Researcher: The target is a toxin-antitoxin system TumE family protein from Spirosoma.
Target sequence: MKLRIEFIDESVLYTNEYITSTIRKYAFQWQTASDSWLVRWDNVPHFPKIASFPHHRHDYRTGQEVVTDSFDVVLIDVLIYIGDQLQKA
Starting nanobody, numbered sequentially like the target: QVQLVESGGGLVQAGGSLRLSCAASRSISSFYNVGWYRQAPGKQRELVADITKSGSTNYADSVKGRFTIARDNAKNTAYLQMNSLKPEDTAVYYCNAYPSKDPLDELWGQGTQVTVSS

Predicted structure:
């Protein structure tokens, strides 16, 4: 399932969640209206040293990519996170 | 199938310059994000620079002021100009691109080695 979700600050979340009987593959990409990356959650297995492998989170907001642990998030988890971040702004 | 091919790596002395190229195998005027990552031995891959479809750029703090990313949509190519190279810039450099807004639609090149000698 692919979605485009626009928030009140005009930032955007692009989603893809691919589910079969045996696998779940996902990416959730939060970015500005001008396509600058903010936060990404995915389980593409690029970071084998992360304790939560294959699940991980990218944070680009400081101008440097920080990759950390993440549980296997679903859309509602991501929407709650973004909603909380927008209220703190 | 769309493929990315990196070129321009090599051996260079500290303080020198290299220009990396990332060519796509099809027209990519609509590519959204194009970027460069690098991976040194024993380390995880790290973002070096990226450029959006509209031309907005982002750089890792370690390369700001020394590296410049650009894209030439007419030639389906992205460039990374690397100036004032340091031994800590030694790594395999990978091109990454998103040909659509689908966040799982990502492309990676095979990598090009950059080695900076002191």
């Amino acid at each position: 399932m692919k979605l485009r979700i626009e928030f009140i600050d005009e930032s955007v979340l692009y989603t893809n969640e691919y589910i079969t009987s045996t696998i779940r593959k996902y990416a959730f990409q939060w970015q500005t209206a001008s396509d600058s990356w903010l936060v990404r959650w995915d389980n593409v297995p690029h970071f084998p040293k992360i304790a939560s492998f294959p699940h991980h989170r990218h944070d680009y907001r400081t101008g440097q990519e920080v990759v950390t642990d993440s549980f296997d998030v679903v859309l509602i988890d991501v929407l709650i996170y973004i909603g909380d971040q927008l209220q703190k702004a | 199938q769309v493929q990315l091919v990196e070129s321009g790596g090599g051996l260079v002395q500290a303080g020198g310059s290299l220009r990396l190229s990332c060519a796509a195998s099809r027209s990519i005027s609509s590519f959204y994000n194009v970027g460069w990552y690098r991976q040194a031995p024993g380390k995880q891959r790290e973002l070096v620079a990226d450029i959006t479809k509209s031309g907005s750029t982002n750089y890792a703090d370690s390369v700001k002021g020394r590296f410049t990313i650009a894209r030439d949509n007419a030639k389906n190519t992205a460039y990374l100009q690397m100036n004032s190279l340091k031994p800590e810039d030694t790594a395999v450099y990978y091109c990454n691109a998103y040909p659509s807004k689908d966040p799982l639609d990502e492309l990676w090149g095979q990598g090009t080695q950059v080695t900076v000698s002191s």
Every effect on binding discussed here is predicted by computation; none has been measured in a laboratory.

Researcher: The first candidate carries two mutations, N58->Y in CDR2 and P103->S in CDR3. How does it compare with the parent, which here is the starting design?

Modeller: It scores far below the parent, so the starting design stays. In the parent, the binder's P103 sits against the target's Y14, T15, N16, A27 and Q29, and its backbone hydrogen-bonds to R40. N58 only grazes the target's G63. The candidate has no reliably modelled pose, so its new contacts can't be read. Serine is smaller and more polar than proline, which may suit that contact-rich spot poorly, but the two mutations are not separated.

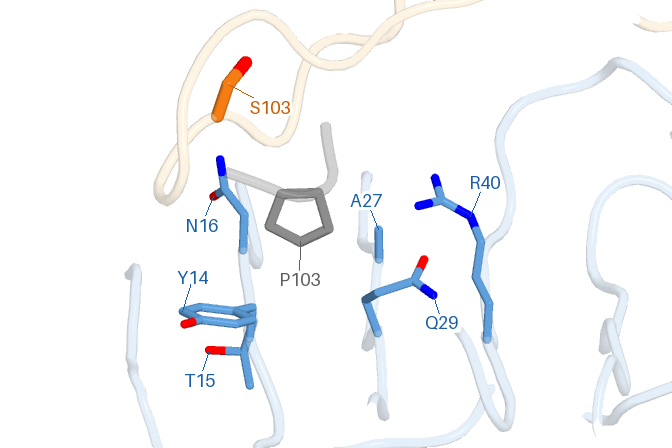
Close-up of P103->S laid onto the parent's pose, with the old side chain in gray, the new one in orange and target residues Y14, T15, N16, A27, Q29 and R40 in blue. Here and below, any dashes link polar atoms that lie close in one sampled model; only those that persist from model to model count as bonds in the text.

Researcher: Next come N33->R in CDR1 and L104->W in CDR3. What happens?

Modeller: The modelled interaction gets much weaker, and the parent is kept. N33 lies against the target's W37, while L104 rests among N16, K25, Y26 and A27. Again the model settles on no trustworthy pose. Tryptophan is much bulkier than leucine, so it may not fit where L104 does. Arginine at 33 could equally be at fault.

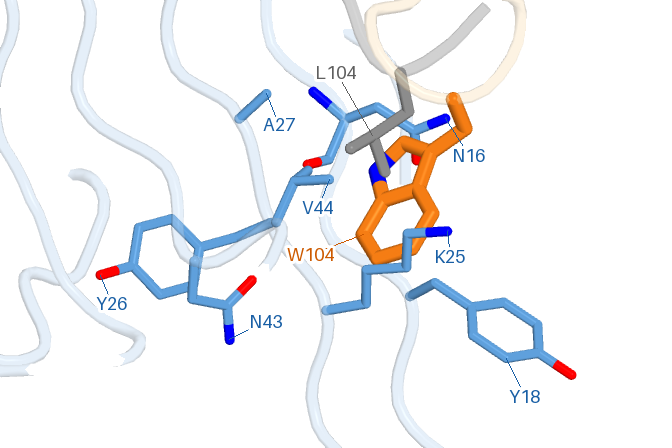
Close-up of L104->W laid onto the parent's pose, with target residues N16, Y18, K25, Y26, A27, N43 and V44.

Researcher: Now F31->I and N33->H, both in CDR1. Where does this candidate land?

Modeller: It is far more likely to bind, by the model, and becomes the new parent. Neither F31 nor I31 has a steady contact with the target. H33 lies against the target's W37, just as N33 did, and the binder's unchanged N58 now settles against G63. Histidine's aromatic ring may be a better partner for tryptophan than asparagine's side chain. Still, the listed contacts change too little to explain so large a gain, or to divide it between the two mutations.

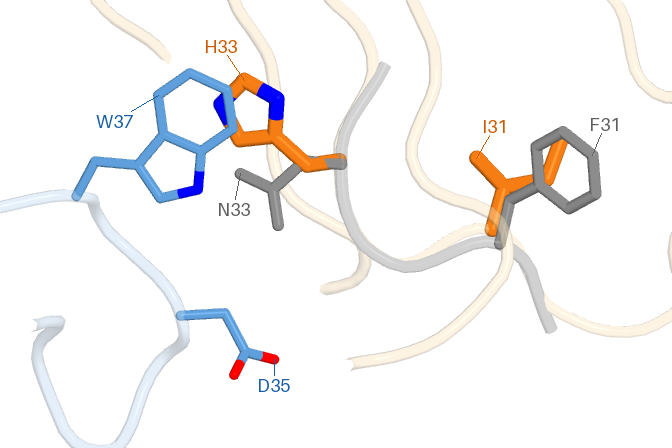
Close-up of N33->H and F31->I, with target residues D35 and W37.

Researcher: From that parent, the candidate has H33->I in CDR1 and K101->I in CDR3. What does the model say?

Modeller: It is expected to be a much weaker binder, so the parent stays. K101 forms a salt bridge with the target's D35, and it both hydrogen-bonds to and lies against Y14. H33 covers W37. With isoleucine at both positions, no pose is dependable. Isoleucine has no charge with which to answer D35, a plausible reason for the drop, though the loss of H33 may contribute.

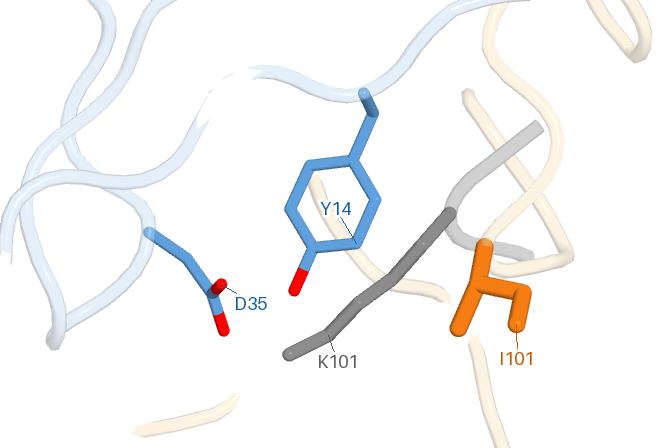
Close-up of K101->I laid onto the parent's pose, with target residues Y14 and D35.

Researcher: What about Y32->F in CDR1 with E106->D in CDR3?

Modeller: This one scores far below the parent, which is retained. The pose can be read this time. E106 hydrogen-bonds to the target's H46, whereas D106 makes no steady contact. Residue 32 merely brushes D35 both before and after. Aspartate carries the same charge as glutamate on a shorter side chain, so it may fall short of H46. That one lost bond looks modest beside the size of the drop.

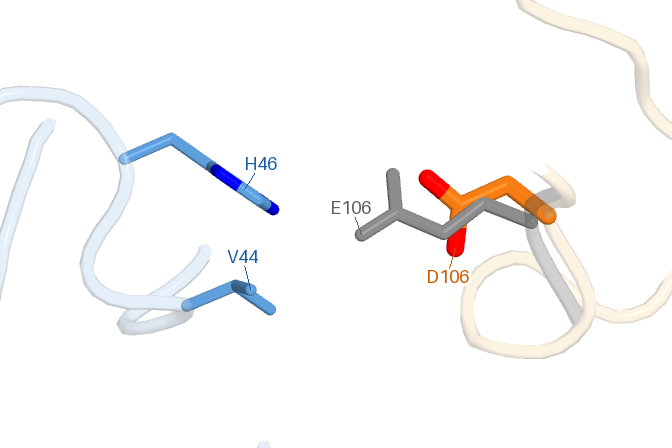
Close-up of E106->D, with target residues V44 and H46.

Researcher: The next pair is Y98->F and L104->I, both in CDR3. Does the parent hold?

Modeller: It does: the candidate scores below it, by a plain margin rather than a huge one. F98 keeps the contact with the target's W37 and adds R40. I104 still touches N16 and K25 but loses Y26 and A27. Further away, Y32 gains contacts with Q31 and D35, while L47 loses its contact with Y60 and its backbone hydrogen bond to E65, and E106 loses H46. Isoleucine's different shape may fill the leucine site less well, but the changes elsewhere blur the cause.

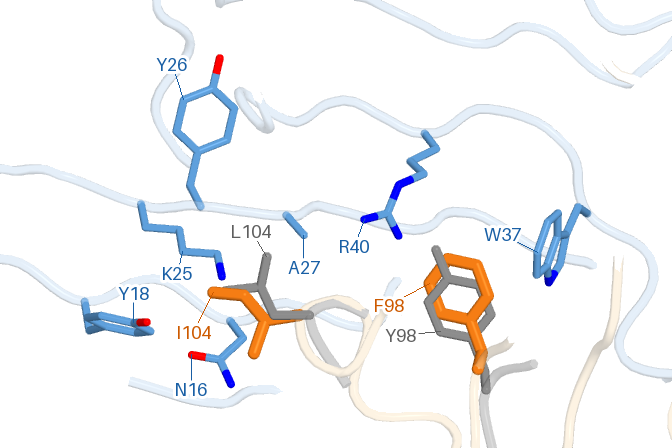
Close-up of L104->I and Y98->F, with target residues N16, Y18, K25, Y26, A27, W37 and R40.

Researcher: Consider Y32->F again, now with H33->E, both in CDR1. What is the result?

Modeller: The modelled interaction becomes much weaker, and the parent remains. H33's contact with the target's W37 can't be traced in the candidate, because the model isn't sure how the two proteins meet. Glutamate brings a negative charge close to the target's own acidic D35, which could be repulsive. Y32 only skims D35 in the parent, so its contacts offer little sign of what Y32->F contributes.

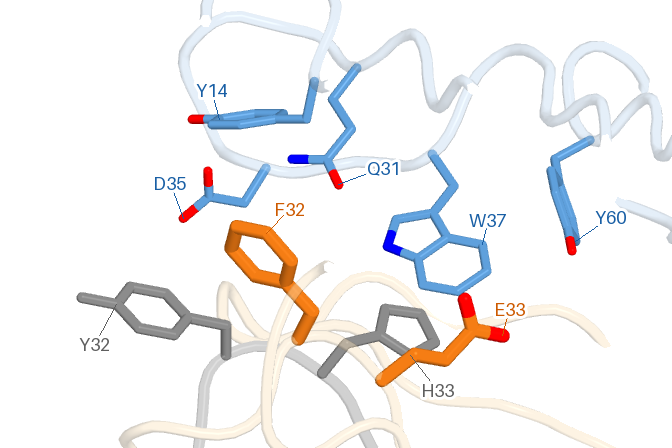
Close-up of H33->E and Y32->F, with target residues Y14, Q31, D35, W37 and Y60.

Researcher: Now S30->D in CDR1 and K101->R in CDR3. How does the candidate fare?

Modeller: It scores above the parent by a plain margin and replaces it. R101 keeps everything K101 had: the salt bridge with the target's D35, and the hydrogen bond and close contact with Y14. Position 30 has no steady contact either way. The one listed gain is elsewhere, a hydrogen bond from the binder's R45 to H46. Arginine preserves the positive charge, which fits the retained salt bridge, but the contacts don't show why the result improves.

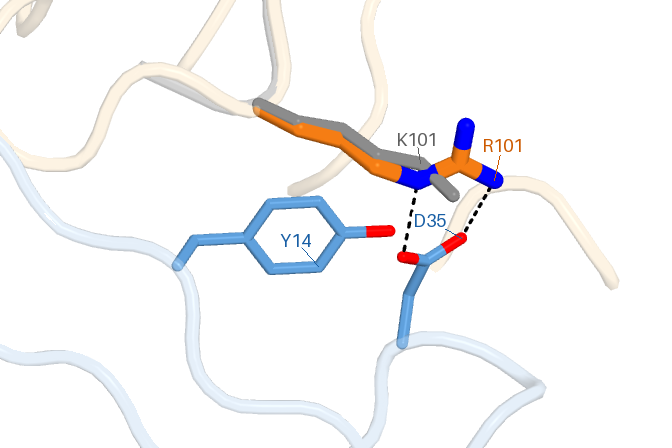
Close-up of K101->R, with target residues Y14 and D35.

Researcher: With R101 and D30 now in the parent, try S54->F in CDR2 and Y98->V in CDR3.

Modeller: That candidate is much less likely to bind, by the model, so nothing is carried forward. Y98 lies against the target's W37, and S54 just reaches S34. No firm pose emerges for the pair. Valine has no aromatic ring to set against W37, which may matter, although the bulky phenylalanine at 54 is a second suspect.

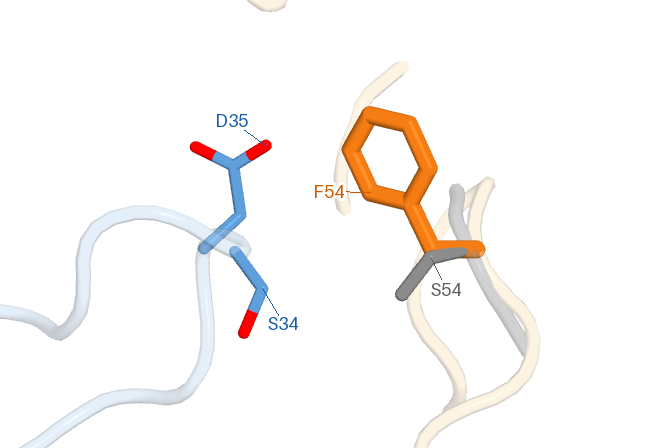
Close-up of S54->F laid onto the parent's pose, with target residues S34 and D35.

Researcher: And a larger aromatic at the same CDR3 position, Y98->W, together with N58->H in CDR2?

Modeller: It is expected to be a far weaker binder, and the parent stands. In the parent, N58 touches the target's G63 and its side chain hydrogen-bonds to that residue's backbone, while Y98 covers W37. The candidate's pose is too uncertain to show what replaces them. Tryptophan keeps an aromatic ring but is larger than tyrosine, so space may be limiting at 98. The change at 58 could also be responsible.

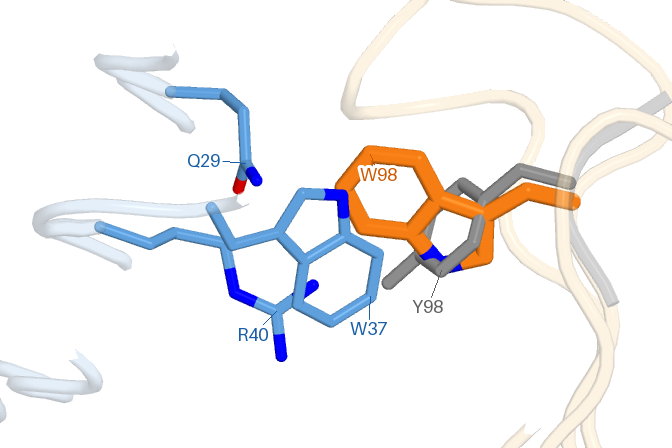
Close-up of Y98->W, with target residues Q29, W37 and R40.

Researcher: Next, H33->D in CDR1 and Y59->W in CDR2. What does the prediction show?

Modeller: The candidate scores far below the parent, which is kept. Once more there is no confident placement to inspect. The parent's H33 contacts the target's W37, and its Y59 has only a marginal contact with G63. Aspartate, like glutamate, puts a negative charge near the target's D35 and gives up the ring facing W37. That is a reasonable suspicion, not a proof, since Y59->W came along.

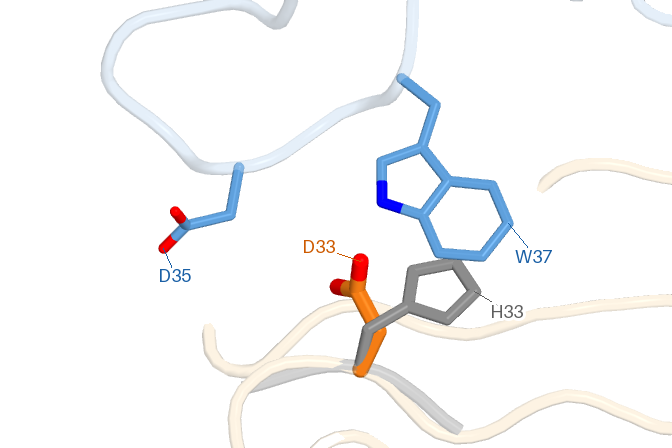
Close-up of H33->D laid onto the parent's pose, with target residues D35 and W37.

Researcher: Two CDR2 mutations now, T52->N and N58->L. Where do they leave the design?

Modeller: The modelled interaction gets plainly stronger, and this candidate becomes the parent. T52 only lay against the target's D35, whereas N52's side chain hydrogen-bonds to the backbone of S34 and D35. L58 gives up N58's hydrogen bond to the G63 backbone but now rests on both Y60 and G63. Nearby, H33 gains hydrogen bonds to W37 and the D35 backbone, and Y37 gains one to E65, while L47 loses its backbone bond to E65. Asparagine's polar side chain and leucine's nonpolar one both seem suited to their new contacts, but their shares can't be separated.

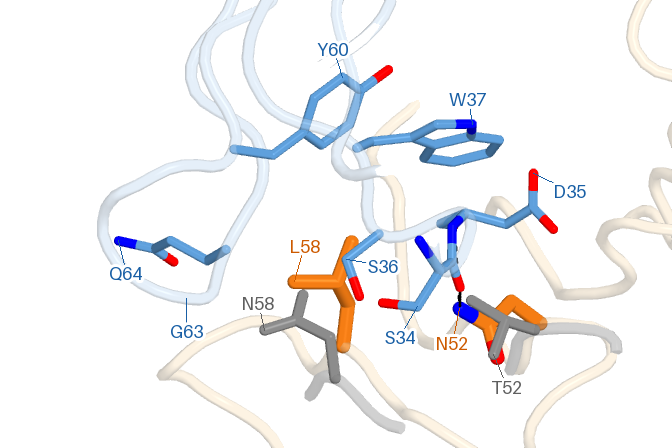
Close-up of T52->N and N58->L, with target residues S34, D35, S36, W37, Y60, G63 and Q64.

Researcher: From this parent, S54->D in CDR2 and P103->L in CDR3. Better or worse?

Modeller: Far worse: it scores well below the parent, which is retained. D54 actually gains a hydrogen bond and close contact with the target's S34. L103, however, keeps only Y14, A27 and Q29, losing T15, N16 and the backbone hydrogen bond to R40. H33 also loses its hydrogen bonds to D35 and W37, as does Y37 its bond to E65, while Y32 gains contacts with Q31 and W37. Leucine is nonpolar too, so proline's particular shape may be what counts at 103.

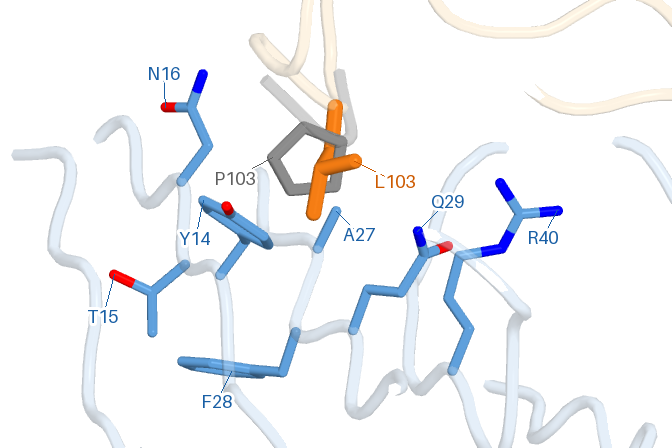
Close-up of P103->L, with target residues Y14, T15, N16, A27, F28, Q29 and R40.

Researcher: Try P103->A instead, paired with D50->N in CDR2.

Modeller: That too is predicted to be a much weaker binder, and the parent stays. A103 retains the backbone hydrogen bond to the target's R40 but otherwise touches only A27. N50 barely meets W37, where D50 had firm contact. D102 loses its contact with N16 and R45 its contact with F47, though Y32 gains hydrogen bonds to Q31 and D35, and Y98 reaches R40. Alanine's smaller side chain probably covers less of the target, but the change at 50 may add to the loss.

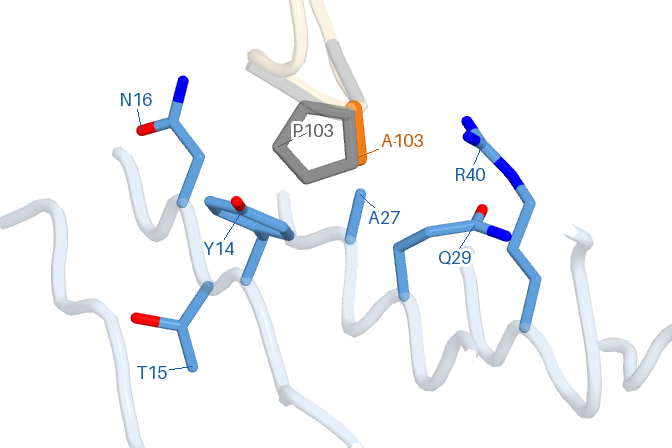
Close-up of P103->A, with target residues Y14, T15, N16, A27, Q29 and R40.

Researcher: Now R101->F and L104->I, both in CDR3. What is the outcome?

Modeller: The candidate is much less likely to bind, by the model, so the parent is unchanged. R101 holds the salt bridge with the target's D35 and the contacts with Y14, and L104 covers N16, K25, Y26 and A27. The candidate gives no pose firm enough to compare. Phenylalanine can't replace arginine's charge opposite D35, a likely handicap, with L104->I as a possible contributor.

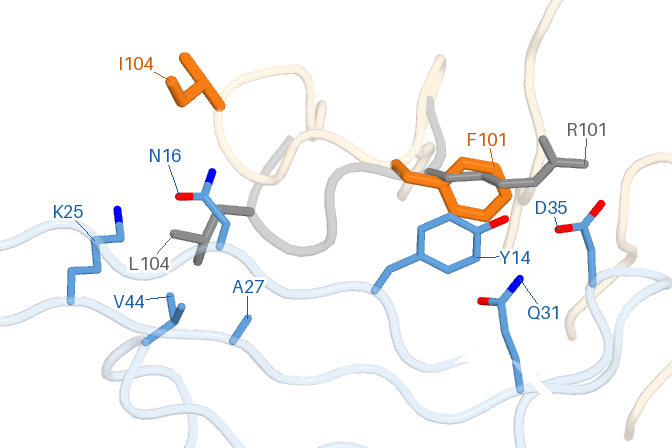
Close-up of R101->F and L104->I laid onto the parent's pose, with target residues Y14, N16, K25, A27, Q31, D35 and V44.

Researcher: Next, D50->M in CDR2 and P103->N in CDR3. How do they do?

Modeller: The modelled interaction is far weaker, and the parent is kept. M50 touches the target's W37 and also Y60, yet N103 keeps only the backbone hydrogen bond to R40 and loses all of proline's side-chain contacts. H33 loses its contacts with D35 and W37. New contacts from Y32 to Q29, N52 to W37 and S54 to D35 don't make up for this in the score. Asparagine's polarity may suit the site at 103 poorly, though M50 could be what disturbs H33.

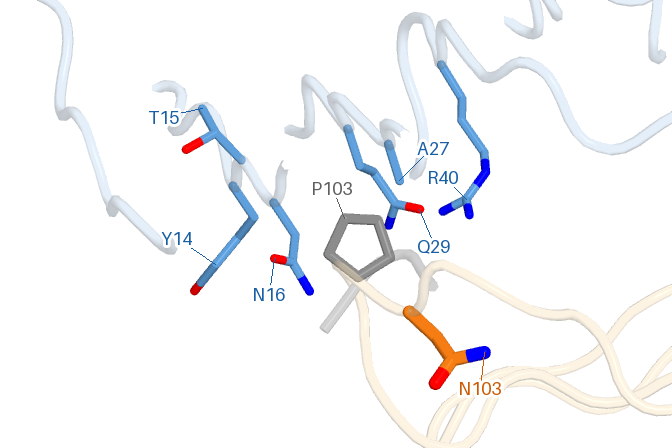
Close-up of P103->N, with target residues Y14, T15, N16, A27, Q29 and R40.

Researcher: And Y98->P with R101->E, both in CDR3?

Modeller: It scores far below the parent, which stays in place. The parent's Y98 contact with the target's W37 and R101's links to Y14 and D35 can't be followed, since the candidate has no convincing pose. Glutamate reverses the charge at 101 and would face the acidic D35, so repulsion is a fair inference. Proline at 98 also removes an aromatic ring, leaving two possible causes.

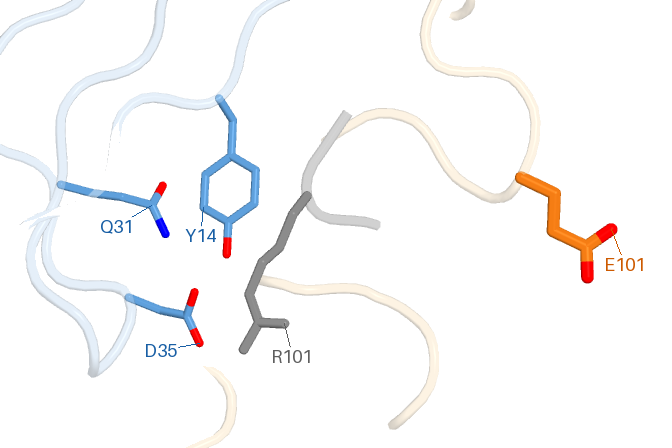
Close-up of R101->E laid onto the parent's pose, with target residues Y14, Q31 and D35.

Researcher: Which design is the overall best, then?

Modeller: The parent that gained N52 and L58 is never overtaken. It also carries D30, I31, H33 and R101, and it scores far above the starting design.
Final nanobody: QVQLVESGGGLVQAGGSLRLSCAASRSISDIYHVGWYRQAPGKQRELVADINKSGSTLYADSVKGRFTIARDNAKNTAYLQMNSLKPEDTAVYYCNAYPSRDPLDELWGQGTQVTVSS

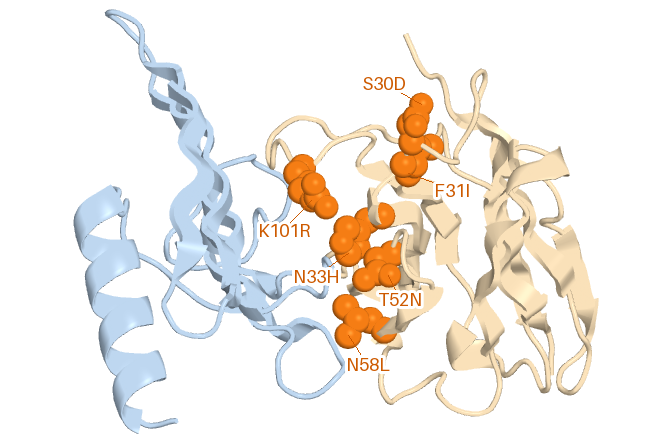
The whole final complex, with the target in pale blue, the binder in pale orange and the side chains that differ from the start as orange spheres.

Researcher: What does this target want from a binder?

Modeller: The predictions favor an aromatic surface over the target's W37, formed by H33 and Y98. At 33, histidine arrives with a large gain, while arginine, isoleucine, glutamate and aspartate all appear in much weaker candidates. At 98, tyrosine remains the best choice tried: phenylalanine sits in a plainly worse candidate, and valine, tryptophan and proline in far worse ones.

Position 101 calls for a positive charge facing the target's D35. Lysine and arginine both provide it, whereas isoleucine, phenylalanine and glutamate accompany large losses. P103 is worth leaving alone, since serine, leucine, alanine and asparagine all coincide with large drops. L104 also looks best kept, and E106 seems to need its full length to reach H46. In CDR2, N52 and L58 work well as a pair, one polar and one nonpolar.

What to avoid is acidic residues at 33 or 101, and swaps at 103 or 104. Nearly all of this rests on paired mutations, so each lesson is a leaning rather than a rule. Position 50 stays unresolved, because it changed only alongside P103. The contacts of D102 with K2 and N16 look valuable, but no mutation tests them.